# Side-chain changes in a minibinder against a Fusobacteriaceae epimerase-related protein

The starting design is a 92-residue minibinder that lays a helix and a strand against a dTDP-4-dehydrorhamnose 3,5-epimerase related protein from Fusobacteriaceae.

Target sequence, possibly a single domain: MEKFVLEKELAKDLKLIKMTSFKDMRGEYIKSYSYRDLSSLGIDTKFLEDNYLISKKGSIRGLHYQRDNPEAKLIRCLEGSIMDIVVDLRKDSDTYKKVFKIRLSRGDDLLFSIPDGFAHGFISLTDSTVLYKSSNYYYPKDQYGVSIFSSEIGLDKILEEENIENVIVTEKDKSHAKIRDI

Starting design: GDPFIEQTASNVSSKNNDALIDFLKRIRERRRRAREEAKKKGEKAKGRSFNIIIDDDDDPDEDLILRIVPNTDDSTIQDEAFDRIIEWLESQ

Here is the predicted structure of the unmutated complex.
């Protein structure tokens, strides 16, 4: 049985992957990363860091990218739910400046593979824990962003549908340029 | 201070507010539409609080809280809250 199955390719190299869960009396087992298995799906990225984030409902992170040290990312939600949001910044892409939104939740067994050239962030729909791998290190002077408040993202609709009354954002993430202005 | 805007000991930076302002205008319009749809159905509009907490990661003592006055049937008060916050952001 395949441990990872390509669920959908949303844009060139932007991939949603289903992980296989095995359950028994003790709980469940999920292989959440395998270089060999993911390489067979075309994801042969060398990931250099693992990070996890614990966030309150309504917390916003991003949208972020690094310019000189670009990052590919591999995203999964361990607890709760998030709306994961990416914007294609690859100028030669057929999907340049398009927004993609994926709900990632505990128990859906989804793994979201984001190549270089996307701005990435999310809003926590519940208290949440997110684990992600990055193909590069954090470079503070190479941090750029795209505003999650851009109309193309539809955050206003997300807040209404998810009954989110309190939004938490940093000053830096409040202040990014709109998609139309990048 | 302003009953809709709460700041801690020092001002948050007057960085770019354009996207946030446009977003708040969209929220205001969505709430207005929701009130009108409820009225057409003979229903009470649901009043909900709405807050944006802007945290300064560089200085945890410098928070800005944009509070929309919670839960009122009075649409004039709700619209006034958004207007005051938007005007304040535009002045920064």
């Amino acid at each position: 049985m395949e441990k990872f199955v390509l669920e959908k390719e949303l844009a060139k190299d932007l991939k949603l992957i289903k992980m296989t869960s095995f359950k028994d009396m003790r709980g469940e087992y999920i292989k959440s990363y395998s270089y060999r298995d993911l390489s067979s799906l075309g994801i042969d990225t060398k990931f250099l860091e693992d990070n996890y984030l614990i966030s309150k409902k309504g917390s916003i992170r991003g949208l972020h990218y690094q310019r000189d040290n670009p990052e590919a990312k591999l995203i999964r939600c361990l607890e709760g739910s998030i709306m994961d949001i990416v914007v294609d910044l690859r100028k030669d892409s057929d999907t340049y400046k398009k927004v993609f939104k994926i709900r990632l939740s505990r128990g859906d067994d989804l793994l979201f593979s984001i190549p270089d050239g996307f701005a990435h962030g999310f809003i926590s729909l519940t208290d949440s824990t997110v684990l992600y791998k990055s193909s590069n290190y954090y470079y503070p002077k190479d941090q750029y962003g795209v505003s999650i408040f851009s109309s193309e993202i539809g955050l206003d609709k997300i807040l209404e549908e998810e009954n989110i009354e309190n939004v938490i954002v940093t000053e830096k993430d409040k202040s990014h340029a709109k998609i139309r202005d990048i | 201070g302003d009953p809709f805007i709460e700041q801690t000991a020092s001002n948050v930076s007057s960085k770019n507010n354009d996207a946030l302002i446009d977003f708040l205008k969209r929220i205001r319009e969505r709430r207005r539409r929701a009130r009108e749809e409820a009225k057409k159905k003979g229903e009470k509009a649901k009043g909900r609080s709405f807050n944006i907490i802007i945290d300064d990661d560089d200085d945890p003592d410098e928070d800005l809280i944009l509070r929309i006055v919670p839960n009122t049937d009075d649409s004039t008060i709700q619209d006034e809250a958004f207007d005051r916050i938007i005007e304040w952001l535009e002045s920064q």

All structures and binding effects here are computed, and none has been measured. Residues numbered above 92 belong to the target, the rest to the binder.

On the binder's first helix, L20 and F23 cover target F149, and F23 also reaches L155 and L159. Around them, D22, R26 and R30 form salt bridges. The binder's second strand pairs with the target backbone from E165 to E171 through N51, I53 and D55. Each variant is built on the template, meaning the best design so far, and compared with it.

## F23V/R26E

F23V/R26E ranks about level with the template. Valine no longer reaches target L155 or L159, while glutamate gives up a hydrogen bond to the F149 backbone and replaces the D156 salt bridge with a like-charge pairing. A few contacts appear nearby, but the tolerance is not clearly explained.

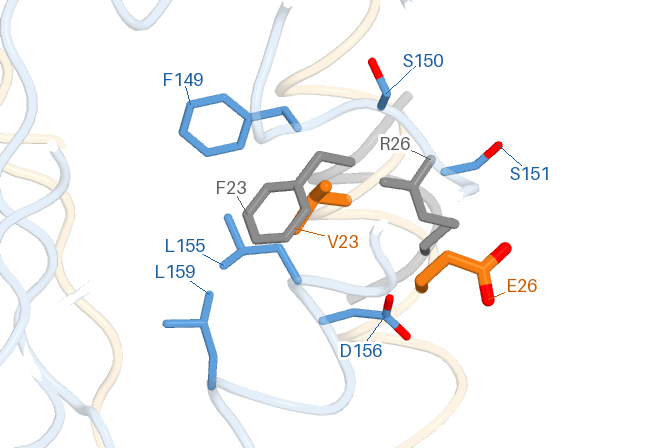
F23V/R26E near target F149, D156 and L159, with old side chains gray, new ones orange and target residues blue. Dashes in these pictures mark polar contacts in a single prediction; the description keeps to bonds found in a majority of the models.

## L20F

L20F makes no real difference by the score. Phenylalanine rests against target F149 and K174 just as leucine does, so the ring seems to add little.

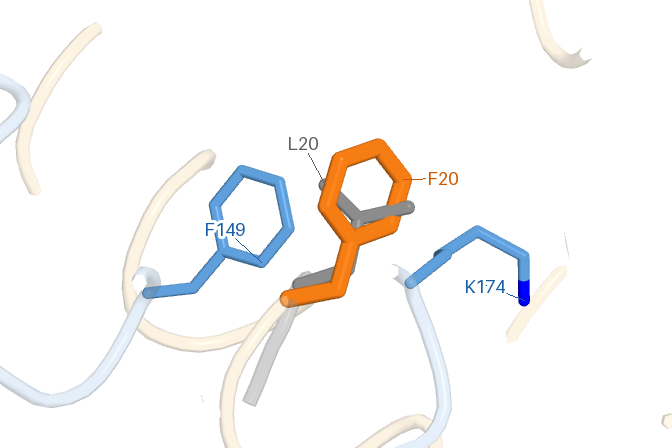
L20F beside target F149 and K174.

## F23Y/R48P

This pair ranks far worse. Tyrosine loses target L159, proline gives up the loop's faint contacts, and the R26 salt bridge disappears. A hydroxyl in a greasy patch or a constrained backbone could be responsible, but the two cannot be separated.

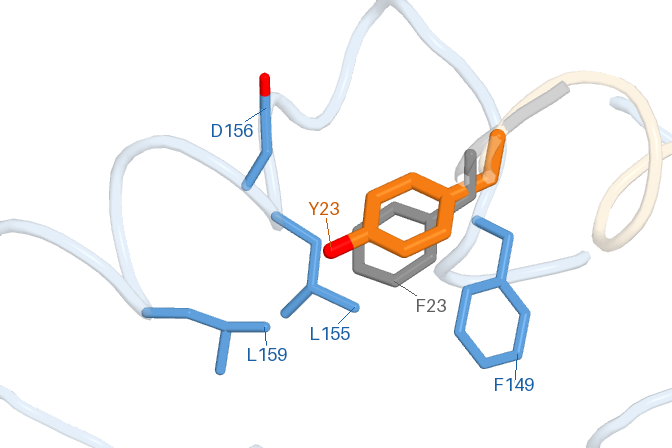
F23Y among target F149, L155, D156 and L159.

## F23V/R26Y

F23V/R26Y underperforms badly in silico. The binder cannot be placed reliably, so there are no new contacts to interpret. Since V23 is tolerated alongside E26, the tyrosine is the likely problem, at least in this combination.

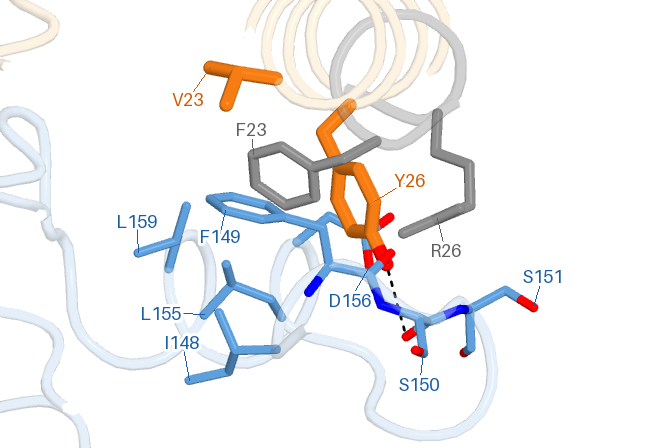
F23V/R26Y with target F149, S151, D156 and L159.

## V12S/R48N/F50A

Together these changes are expected to hurt. N48 gains a hydrogen bond to target E165, but S12 loses a faint touch on E171 and A50 cannot reach L159. Lost hydrophobic packing is a plausible cause, though it is not isolated.

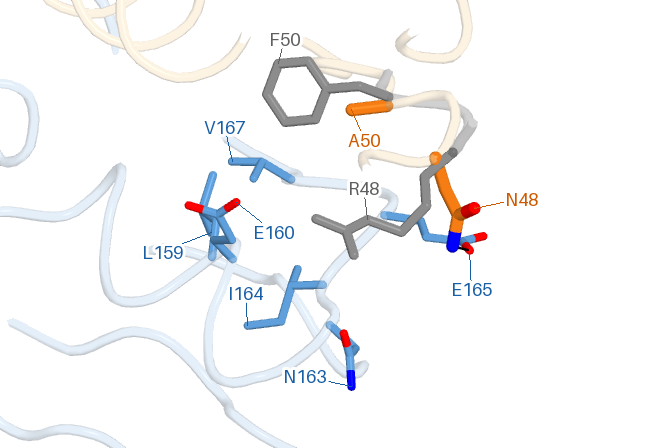
R48N/F50A near target L159, N163 and E165.

## K15W/N16Y/F23W

By the score, this variant is inferior. W23 keeps the phenylalanine's partners and Y16 settles against target S175 and H176, while W15 abandons E171 and S175. That loss, or the added bulk, may outweigh the new packing.

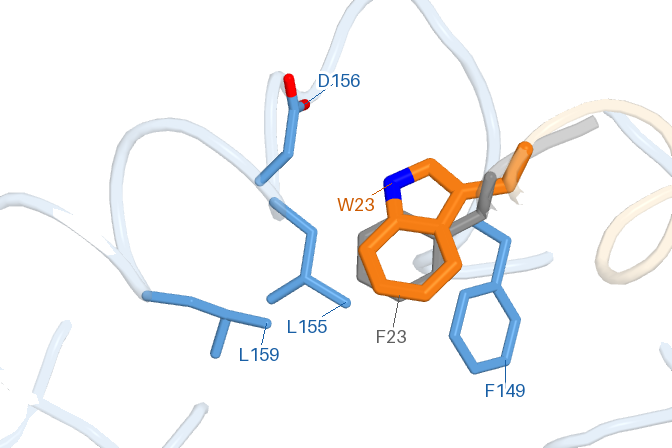
F23W against target F149, L155, D156 and L159.

## N17R/D57Q

N17R/D57Q ranks far below the template. Arginine loses the asparagine's hydrogen bond to target K174, whereas position 57 still lies against T170. So small a contact difference hardly explains the size of the drop.

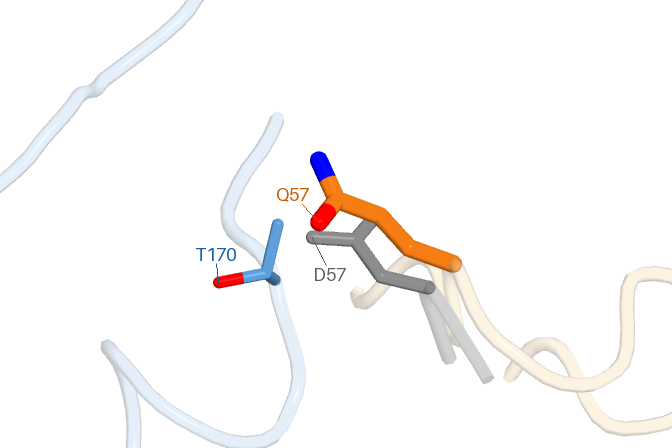
D57Q next to target T170.

## K15E

With K15E, the ranking is essentially unchanged. The lysine's packing against target E171 and S175 gives way to glancing contact with K174 and S175, suggesting that this side chain contributes little.

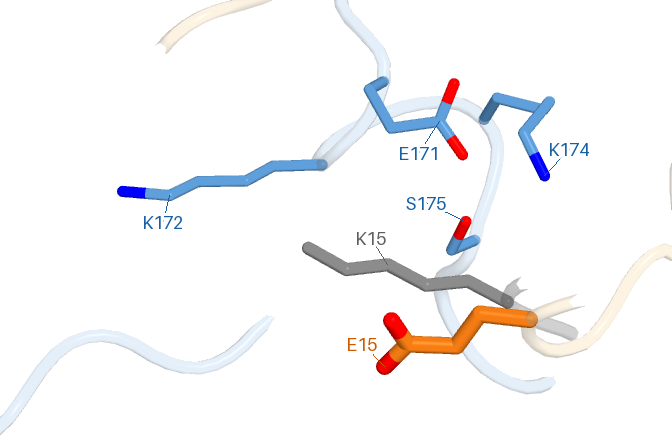
K15E near target E171, K174 and S175.

## N17Q/R48H

This variant performs on a par with the template in silico. Q17 only grazes target K174, while H48 hydrogen-bonds to the L159 backbone and leans on N163. Gain and loss may cancel, or both may be minor.

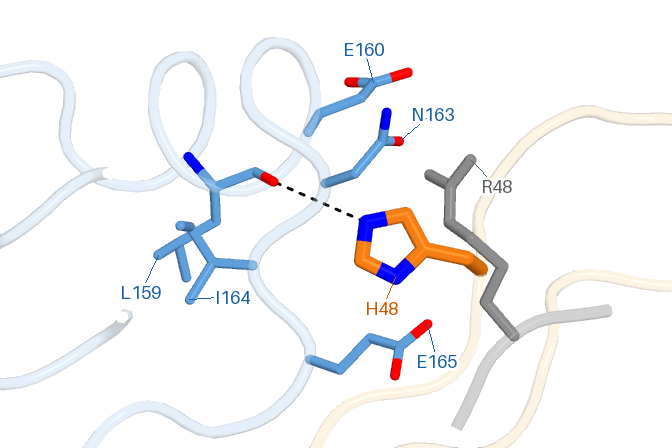
R48H beside target L159, N163 and E165.

## L20A

L20A is expected to hurt. Alanine scarcely reaches target F149 and K174. Given that phenylalanine is tolerated, the position appears to need enough hydrophobic bulk to cover the target's ring and the lysine's carbon chain.

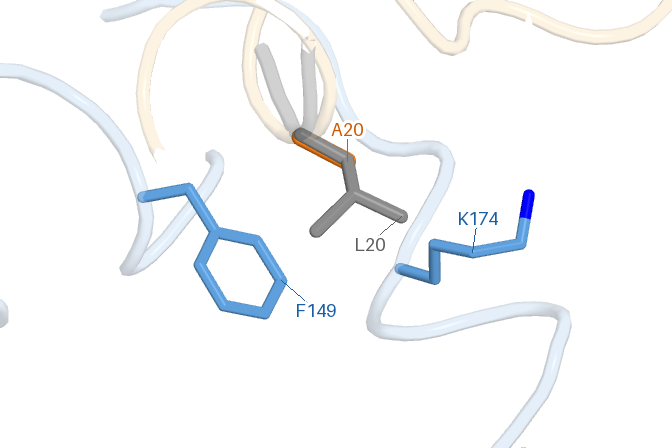
L20A facing target F149 and K174.

## R48K/D55L

R48K/D55L ranks better and becomes the template. L55 keeps the backbone hydrogen bonds to target V169 and E171 and adds packing against I168, a hydrophobic neighbor that should suit leucine more than aspartate. K48 gains a hydrogen bond to N163, so either change may contribute. The improvement comes despite R26 losing its salt bridge.

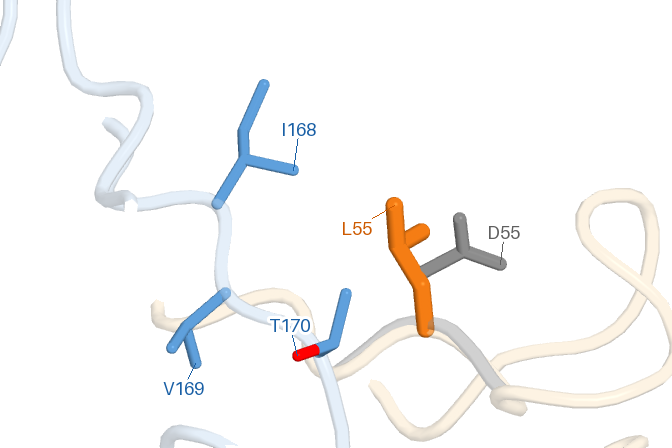
D55L alongside target I168, V169 and T170.

## N51Y

N51Y underperforms the new template in silico. Backbone pairing with target E165 and V167 survives, but the hydrogen bond to N166 becomes simple packing. A small polar partner seems to suit N166 better than a ring does.

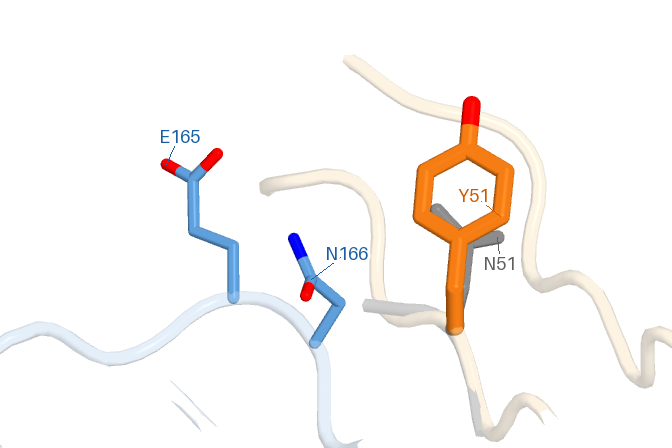
N51Y near target E165 and N166.

## I52M/I54K

The I52M/I54K variant is far inferior by the score. I54 packs against target E171 and K174 in the template, and I52 brushes V167, but neither replacement holds a contact. The binder shifts, and N51 loses its backbone bond to E165. One or both isoleucines probably help seat the strand.

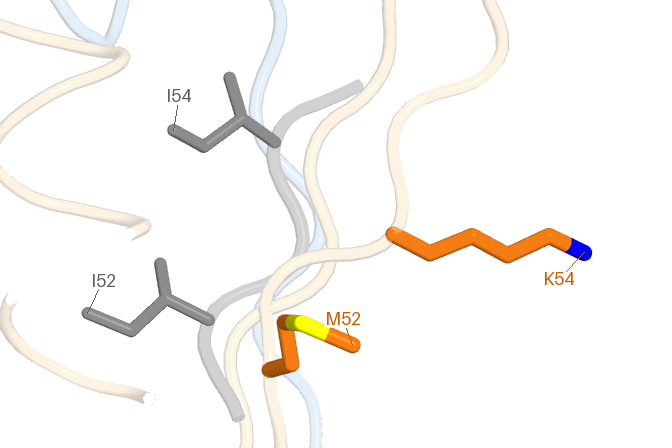
I52M/I54K with the old binder overlaid on the new pose and no target residue close enough to draw.

## F50L

F50L outperforms the template in silico and is carried forward. Leucine touches the same target residues, L159 and E165, while K48 trades its N163 hydrogen bond for a salt bridge to E165 and D57 bonds to the E171 backbone. Leucine may fit more comfortably than the ring while retaining the reach that alanine lacks.

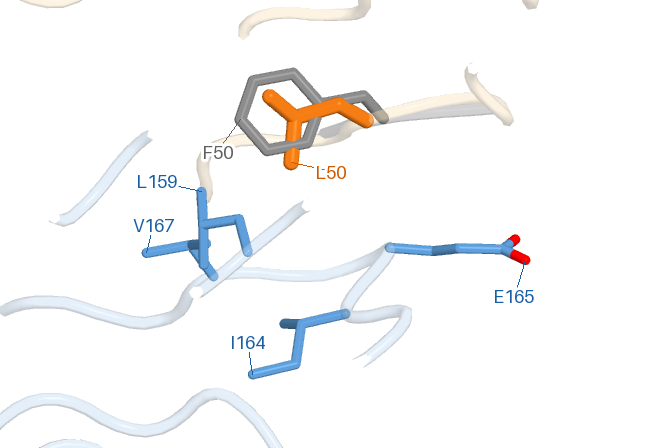
F50L among target L159, I164, E165 and V167.

## F23L/L55A/D56L

This combination ranks worse. Both L23 and the unchanged L50 lose target L159, and A55 loses I168. Thinner hydrophobic packing may outweigh any benefit of removing the D56 charge near E171, though no single change can be blamed.

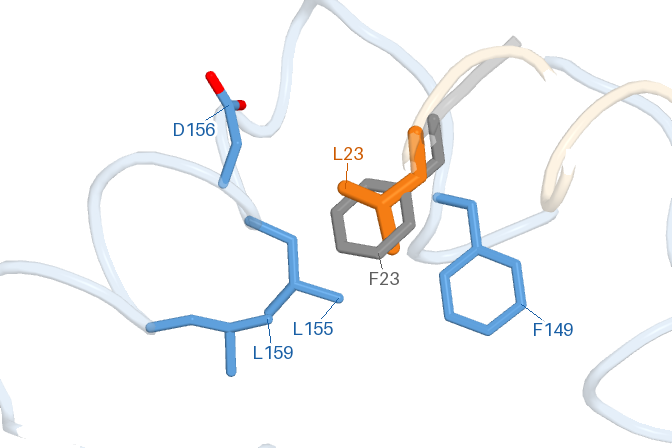
F23L with target F149, L155, D156 and L159.

## S13G/K48R/V69P

S13G/K48R/V69P is superior by the score and takes over as the template. The G13 backbone bonds to target E171, and K15 and N16 gain backbone bonds to K174, with K15 also reaching E171. The restored R48 keeps the E165 salt bridge, and position 69 has no lasting target contact either way. Glycine may let the loop settle closer, but its share of the gain is unknown.

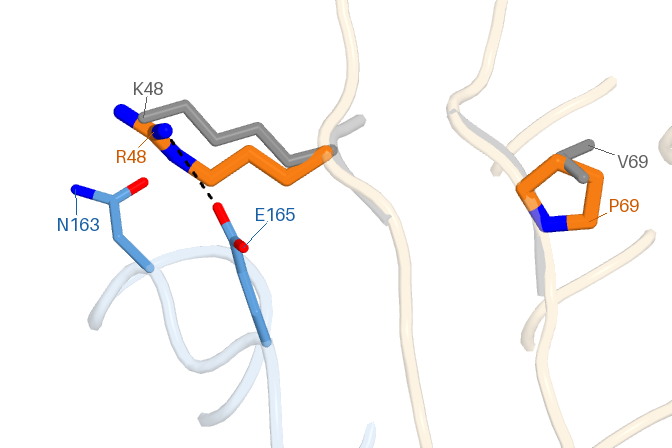
K48R/V69P, with target N163 and E165 drawn.

## N16H/N17H

The two histidines are expected to hurt. Both keep their hydrogen bonds to target K174, but position 16 loses its hold on S175 and K15 loses its backbone bond to K174. The rings may fit this stretch less well than asparagines.

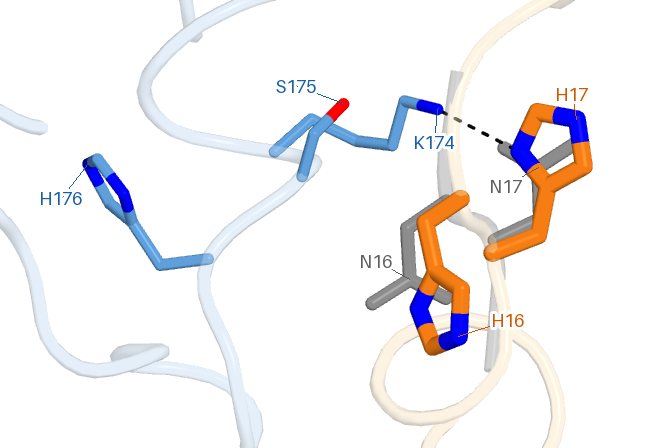
N16H/N17H beside target K174, S175 and H176.

## The final design and what the target favors

The best design comes from the S13G/K48R/V69P variant. It differs from the start by S13G/F50L/D55L/V69P, ranks far better, and has a confidently predicted interface.

Final sequence: GDPFIEQTASNVGSKNNDALIDFLKRIRERRRRAREEAKKKGEKAKGRSLNIIILDDDDPDEDLILRIPPNTDDSTIQDEAFDRIIEWLESQ

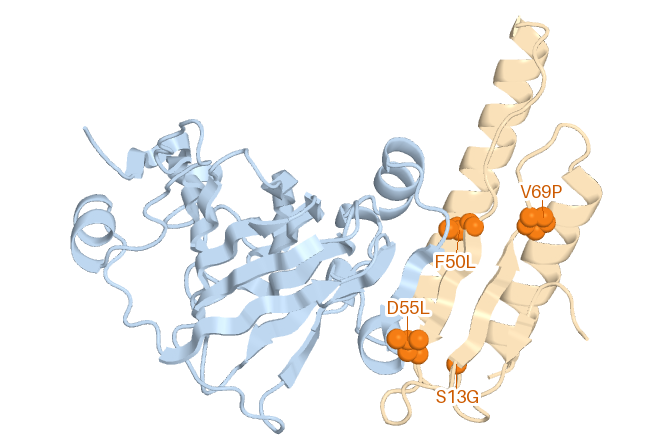
The final complex, with the target pale blue, the binder pale orange and side chains that differ from the start as orange spheres.

The predictions favor a binder strand paired with target E165 to E171 through positions 51, 53 and 55. Along it they prefer leucine at 50 against L159 and asparagine at 51 for N166. Leucine at 55 over I168 and isoleucines at 52 and 54 are also favored, though that evidence comes from combined changes.

On the helix, position 20 needs a substantial hydrophobic side chain over target F149. Phenylalanine remains a sound choice at 23, although valine is tolerated alongside E26. D22 and R30 complement the surrounding target charges, while the R26 salt bridge appears dispensable. Leading into the helix, the best model uses glycine at 13 and asparagines at 16 and 17 to hydrogen-bond with target E171, K174 and S175.

The clearest things to avoid are alanine at 20 and tyrosine at 51. The largest predicted penalties come from the pairs F23Y/R48P, F23V/R26Y, N17R/D57Q and I52M/I54K. In these models, a side chain that fits its patch tends to serve at least as well as a larger one.